Antibody substitutions against signal peptidase I

The target is signal peptidase I from Micromonosporaceae, possibly a single domain of it: MRKLIVLLLLMAVAGCGDDNATETGATEQFTQGGVSMEPTVRAGQVVTARTVTGMYEARRGDVVLIRSPGDLWGDRKVPLLKRVVAVGGETIACCDTSGKVTVDGKPLAEPYVAEDASLDEPPNADFCGPRRFAAVTVPADSVFLMGDSRARSNDSRCAGPLPVSSVFAVMVG

The starting antibody Fv, numbered sequentially along its heavy (H:) and light (L:) chains, with target residues left unprefixed: VH: QVQLVQSGAEVKKPGASVKVSCKASGYNSLSLGIHWVRQAPGQRPEWMGWIWPLLGTTKYSQKFQDRVNLTRDTSASTVFMELINLRFEDTAIYYCIRSRGLEPWGQGTLVTVSS VL: EIVLTQSPLSLPVTLGQPASISCRSSQDLLSSHGNIQLNWFQQRPGQSPRRLIYKASLQSSGVPDRFSGSGSGTDFTLRISRVEAEDIGVYYCMQALQLPYTFGQGTRLEIK

Here is the predicted structure of the unmutated complex.
Amino acid sequence: MRKLIVLLLLMAVAGCGDDNATETGATEQFTQGGVSMEPTVRAGQVVTARTVTGMYEARRGDVVLIRSPGDLWGDRKVPLLKRVVAVGGETIACCDTSGKVTVDGKPLAEPYVAEDASLDEPPNADFCGPRRFAAVTVPADSVFLMGDSRARSNDSRCAGPLPVSSVFAVMVG
Amino acid sequence: QVQLVQSGAEVKKPGASVKVSCKASGYNSLSLGIHWVRQAPGQRPEWMGWIWPLLGTTKYSQKFQDRVNLTRDTSASTVFMELINLRFEDTAIYYCIRSRGLEPWGQGTLVTVSS
Amino acid sequence: EIVLTQSPLSLPVTLGQPASISCRSSQDLLSSHGNIQLNWFQQRPGQSPRRLIYKASLQSSGVPDRFSGSGSGTDFTLRISRVEAEDIGVYYCMQALQLPYTFGQGTRLEIK
């Protein structure tokens, strides 16, 4: 009796564990109550965010949830959603000659910014107001936060940078 | 953490001028501008004007626009309110106020106009 | 100019009792951005005014929970749930909807 040899081609699956070695917190849903992140996140929109375990590792461009640090930011009882636009050690200003925010003197591409006020619109009672602001050197372990709707945001432009410890979640979707 | 410290009390004669300083301390303390109000004895506060030091932009109350001048020295984190042609009714405490949030207020500067 | 009218102008209160102060505006204080631009200030004897309430109902940092604000349109109220001796002073409503910013006449709160 001849044995039939079936050659099974064993594909070696490279043992790929999950290589997401960044943040490992649980994901939770949050409802955006305000307009400061429009059009990226509209008022009433539900976002998914990953909670920070330990210390937030600051990355420019992250959209983060913070506990309101004071009344310059809005209602102290609700978390706020803002974008990290500069991180510790960077100097941020607005504006260069073409009206762009600069980080360490270099213009920052900001496609997420709504065109909702002139650069020289004076401060108003509702929001931080002007898009133009004097240079700020962000302290170590801090972030400079802004809303994507620049005319309708209370943020670091009027209230200063925040410690990374104020960030409790990072938007993922 | 923003503090506004004003210059000391002044006694002036009618027809003179006064210049009150307001020095801001703390992070980015003048970026959103400074309001000026005054409060005569026993009266409500009365808005005089606003200055945005970054651009030097000003707005004035119609009542005061011919007699008040707001200026800044950004290198010293200081704004100034000058009131000319002083009258007896200009006797008041003058306050500077951070524009965003309308706090803090400076400690006030008493200006007394007497002959 | 927007006129603010406070009532009462004098408010004697027994310690531990509630107090309410009304403010009426000559026009609606709702901004084009949906915020009610009414503030409440406390001025203790010999001191600068201190902001207690902003946007009609939001508490400023460091303000005791016994202070609350309410109202909309043209009618607003500051409430102190239990008056304490440190609450003596003059209370002003103030509008920040448009320049010139204007204040109410003030309400003098005194302990009976």

All structures and binding effects here are computed, and would need confirming by experiment.

Q: H:Tyr27 in CDR-H1 rests on Val136, Gly160 and Pro161, and H:Arg98 in CDR-H3 on Leu72. What do H:Y27F and H:R98K do together?

A: The pair is expected to hurt binding relative to the starting design, which remains the current lead. No reliable pose emerges, so the contacts offer no explanation.

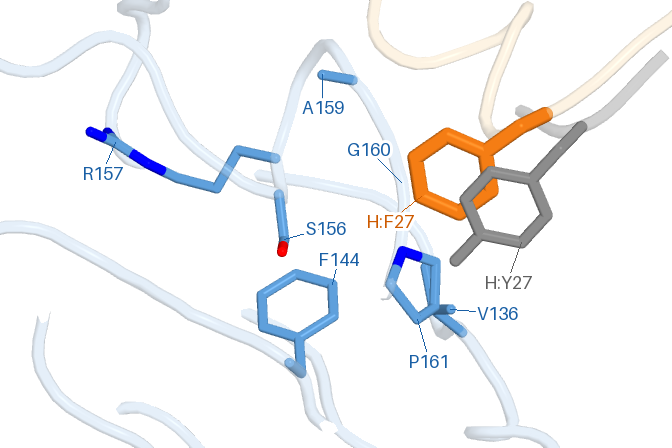
H:Y27F near Val136, Gly160 and Pro161, with the old side chain gray, the new one orange and target residues blue. Throughout, dashed lines are the polar contacts of just the one model drawn; the discussion ignores those that don't recur across predictions.

Q: H:Trp52 in CDR-H2 lies against Pro122, Pro123 and Pro130. How does H:W52H fare?

A: It comes out far behind in the prediction, with no dependable pose. Prolines pack well against broad aromatic faces, and the smaller, more polar histidine probably covers them poorly.

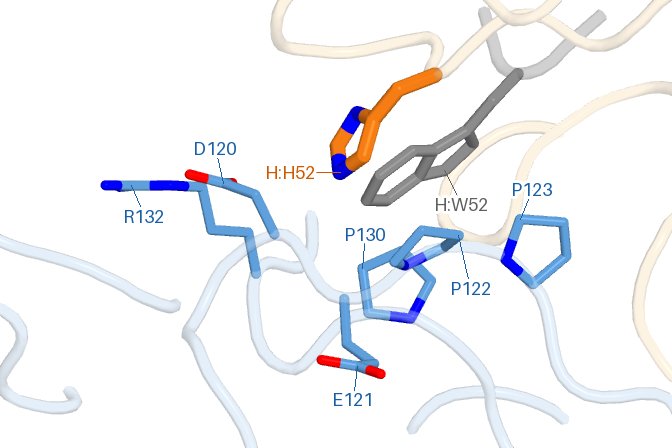
H:W52H beside Pro122, Pro123 and Pro130.

Q: H:Tyr27 contacts Val136, Gly160 and Pro161, while L:Asn35 in CDR-L1 touches and hydrogen-bonds to Asp126. What about H:Y27M with L:N35D?

A: This variant is computed to be strongly unfavorable, and its pose is uncertain. Repulsion between the new aspartate and Asp126 is plausible, though the methionine may contribute.

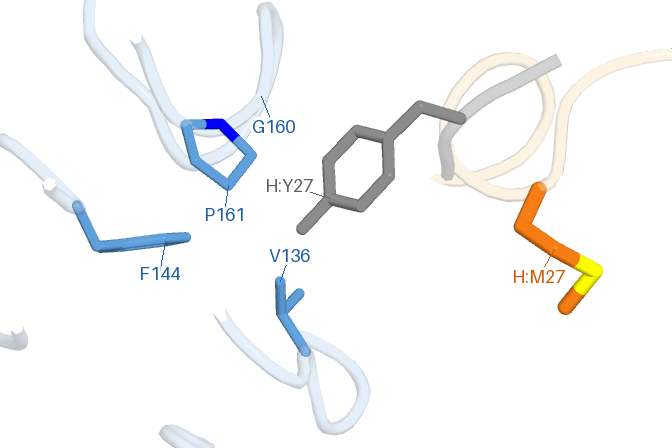
H:Y27M near Val136 and Pro161, with the variant overlaid on the earlier design's pose.

Q: What if H:Y27I, at that same patch, accompanies L:Y54H, where a framework tyrosine leans on Asp71?

A: Predicted binding is about unchanged, and neither substitution is kept. The isoleucine only grazes Gly160 and Pro161, and the histidine makes no lasting contact. A new hydrogen bond from H:Asn28 to the Ser156 backbone may compensate.

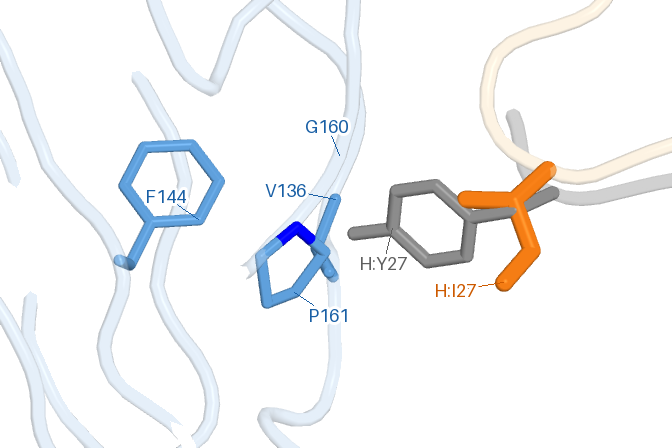
H:Y27I near Val136, Gly160 and Pro161.

Q: H:Leu55 in CDR-H2 sits against Asp120. What follows from H:L55G?

A: It is predicted to diminish binding, and no trustworthy pose is found. Glycine removes the packing side chain and may also loosen the loop carrying H:Trp52.

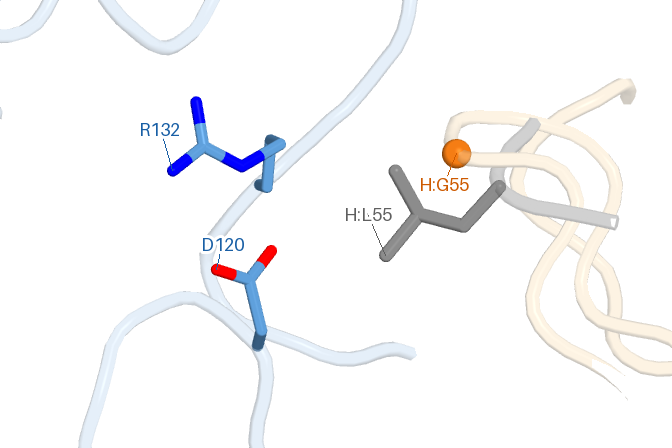
H:L55G near Asp120 and Arg132.

Q: H:Trp52 covers three prolines, and L:His33 in CDR-L1 touches Phe127 and Arg152. How do H:W52K and L:H33I perform?

A: The variant falls far behind in the prediction, its placement unresolved. Losing tryptophan again seems costly, although the isoleucine's share cannot be separated.

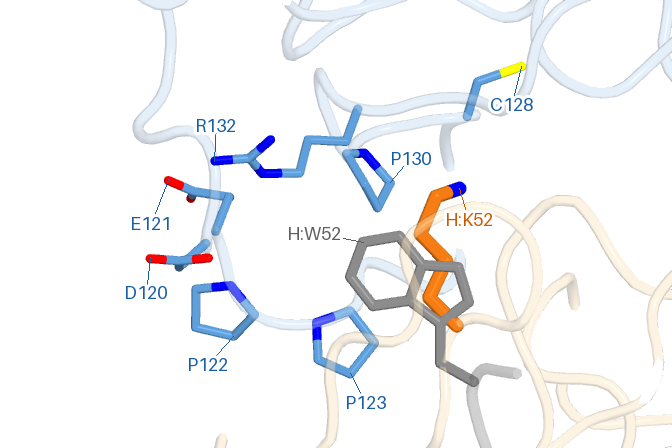
H:W52K among Pro122, Pro123 and Pro130.

Q: H:Ser99 in CDR-H3 has no stable contact with the target. What does H:S99Q do?

A: It is predicted to boost binding, and this variant becomes the current lead. Glutamine packs against Pro123, probably because its longer side chain spans a gap that serine cannot.

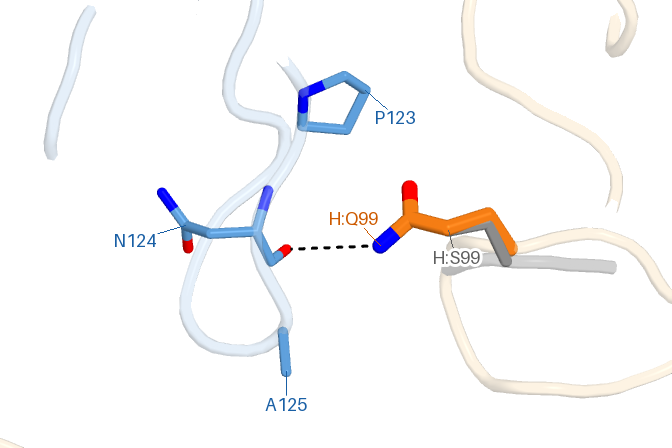
H:S99Q beside Pro123, Asn124 and Ala125.

Q: H:Arg100 in CDR-H3 hydrogen-bonds to Asn154 and the Leu72 backbone and touches Cys158. L:Ser61 in CDR-L2 hydrogen-bonds to Asp71. What happens with H:R100K and L:S61R?

A: They are computed to be unfavorable and are dropped. Lysine lies against Leu72, Asp126 and Phe127 without the old hydrogen bonds, and L:Ser31 loses its bond to Asp126. L:Arg61 sits near Arg76, so repulsion may add to the cost.

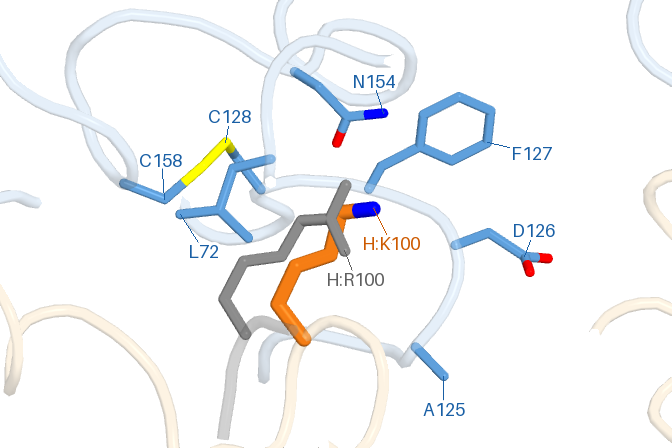
H:R100K amid Leu72, Asp126, Phe127 and Asn154.

Q: In the current lead, H:Arg98 only brushes Leu72. How does H:R98W compare?

A: It is expected to hurt, so arginine stays. Tryptophan packs on Leu72 and several contacts appear elsewhere, while H:Leu54 leaves Phe133. These shifts do not clearly explain the outcome.

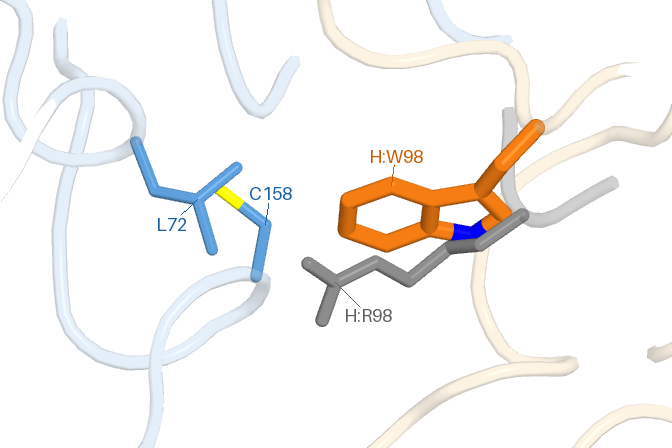
H:R98W near Leu72 and Cys158.

Q: H:Ser31 in CDR-H1 touches Phe133 and hydrogen-bonds to the Ala134 backbone, and L:Gln37 in CDR-L1 hydrogen-bonds to Asp126. What comes of H:S31N with L:Q37H?

A: The pair comes out ahead in the prediction, and both join the current lead. Asparagine keeps serine's contacts and adds a hydrogen bond to the Arg157 backbone. Histidine still bonds to Asp126 while packing against it and Ala125. Either may help by extending an existing contact.

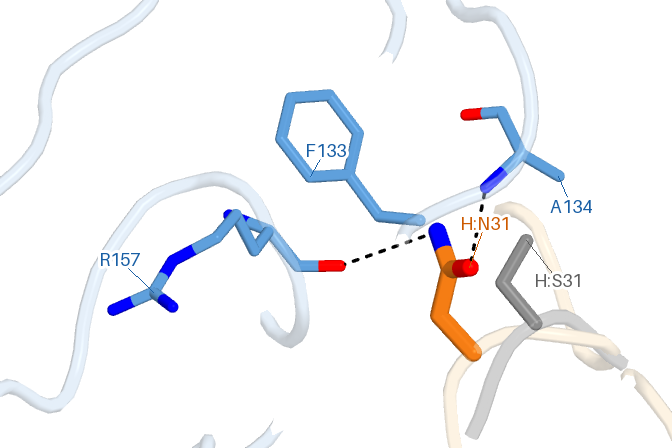
H:S31N beside Phe133, Ala134 and Arg157.

Q: H:Arg98 now rests on Leu72, and L:His37 engages Ala125 and Asp126. What is the effect of H:R98L with L:H37N?

A: The computed effect is roughly neutral, leaving the current lead in place. Leucine has no persistent contact, and asparagine retains only the Asp126 hydrogen bond. New packing by H:Leu54 on Ala134 and L:Asn35 on Asp126 may offset the losses.

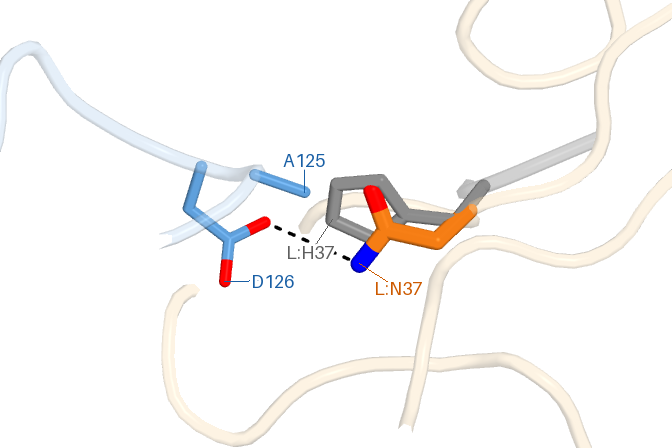
L:H37N beside Ala125 and Asp126.

Q: H:Gly33 in CDR-H1 scarcely reaches Pro123, while H:Arg100 touches Leu72 and hydrogen-bonds to its backbone and to Asn154. Where do H:G33L and H:R100G leave the design?

A: Together they are expected to help greatly, and both enter the current lead. Leucine packs on Pro123, which H:Gln99 gives up, and glycine just skims Leu72. L:Ser61 gains a hydrogen bond to Arg76. Nonpolar cover for the proline and a less crowded CDR-H3 could both contribute.

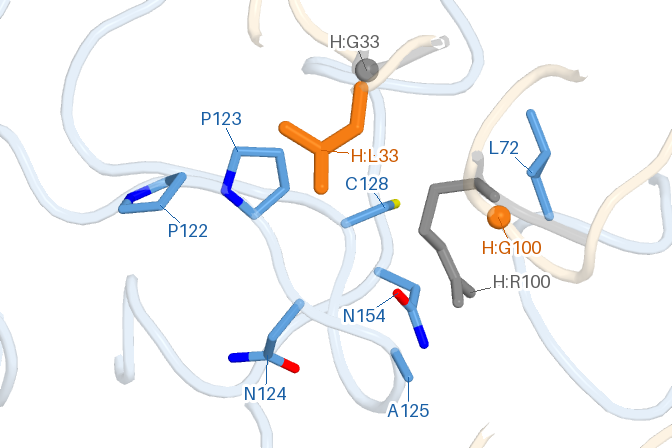
H:R100G and H:G33L near Leu72, Pro123 and Asn154.

Q: L:Ser31 in CDR-L1 hydrogen-bonds to Asp126. What does L:S31E bring?

A: It is predicted to diminish binding sharply and is discarded. Glutamate presses its negative charge against Asp126, which also loses its contacts with L:His33 and L:Asn35. Repulsion probably disrupts this polar cluster.

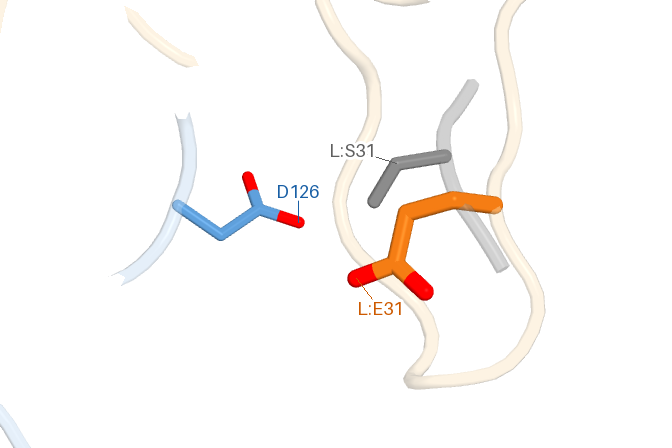
L:S31E next to Asp126.

Q: H:Asn28 in CDR-H1 bonds to the Arg157 backbone and touches Cys158, and L:His33 meets Asp126, Phe127 and Arg152. What about H:N28I with L:H33Y?

A: The prediction is about level, and the current lead stands. Tyrosine keeps all three contacts, suggesting another ring fits here. Isoleucine makes no sustained contact and H:Asn31 loses its Ala134 bond, so the contacts leave the even result unexplained.

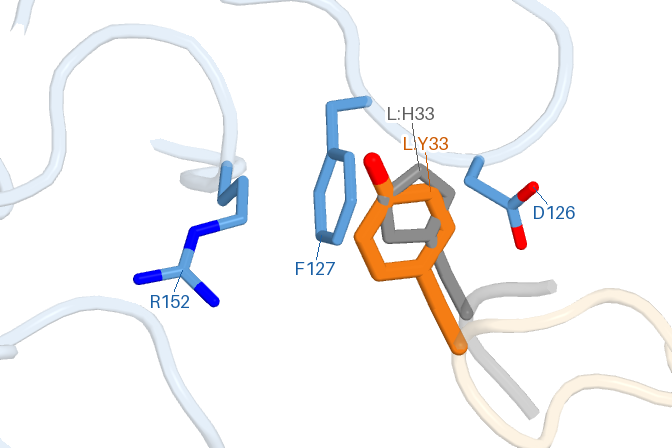
L:H33Y beside Asp126, Phe127 and Arg152.

Q: H:Gly100 lightly touches Leu72, and L:Ile36 in CDR-L1 has no regular target contact. How do H:G100R and L:I36T turn out?

A: They come out behind in the prediction. Arginine hydrogen-bonds to Asn154 and the Asn124 and Asp126 backbones and packs on Ala125 and Phe127, while threonine stays out of contact. Burying a bulky charge may cost more than those bonds return, but threonine could also disturb its loop.

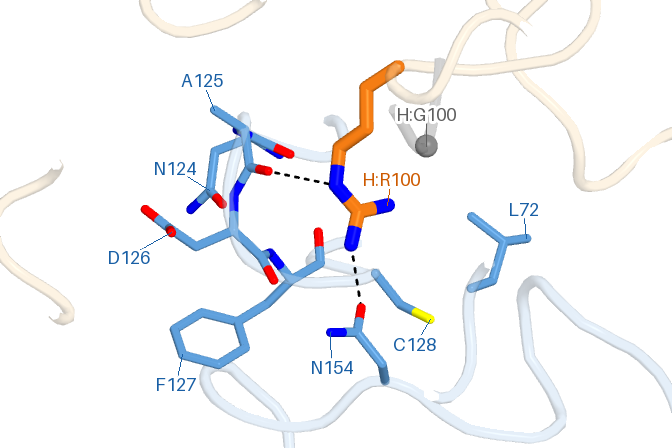
H:G100R amid Asn124, Asp126, Phe127 and Asn154.

The best design overall carries H:S31N, H:G33L, H:S99Q, H:R100G and L:Q37H, and is predicted, with a confident interface, to bind far better than the start: VH: QVQLVQSGAEVKKPGASVKVSCKASGYNSLNLLIHWVRQAPGQRPEWMGWIWPLLGTTKYSQKFQDRVNLTRDTSASTVFMELINLRFEDTAIYYCIRQGGLEPWGQGTLVTVSS VL: EIVLTQSPLSLPVTLGQPASISCRSSQDLLSSHGNIHLNWFQQRPGQSPRRLIYKASLQSSGVPDRFSGSGSGTDFTLRISRVEAEDIGVYYCMQALQLPYTFGQGTRLEIK

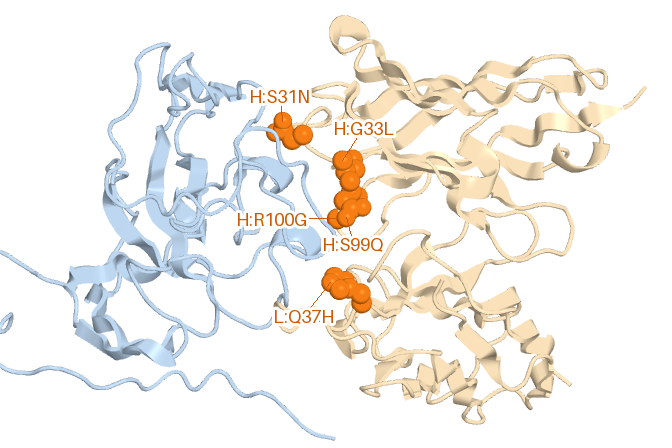
The final complex, with the target pale blue, the binder pale orange and side chains that differ from the start as orange spheres.

Q: What does this target want from a binder?

A: The predictions favor broad aromatic and nonpolar cover for Pro122, Pro123 and Pro130, supplied by H:Trp52 with H:Trp50 and H:Leu33. Alongside, H:Leu54 and H:Leu55 pack against Asp120 and Arg132 through Ala134. Amide side chains suit exposed backbone, with H:Asn31 bonding to Ala134 and Arg157, and H:Gln99 to Asn124. Asp126 is best met by hydrogen-bond donors at L:31, L:35 and L:37, while Asp71 pairs with L:Arg51 and L:Ser61. Glycine appears preferable at H:100, though it was never tested alone.

The predictions argue against acids beside Asp126, replacing H:Trp52, glycine at H:55, tryptophan at H:98 and, less certainly, a positive charge near Arg76. Extra contacts alone do not ensure better predicted binding.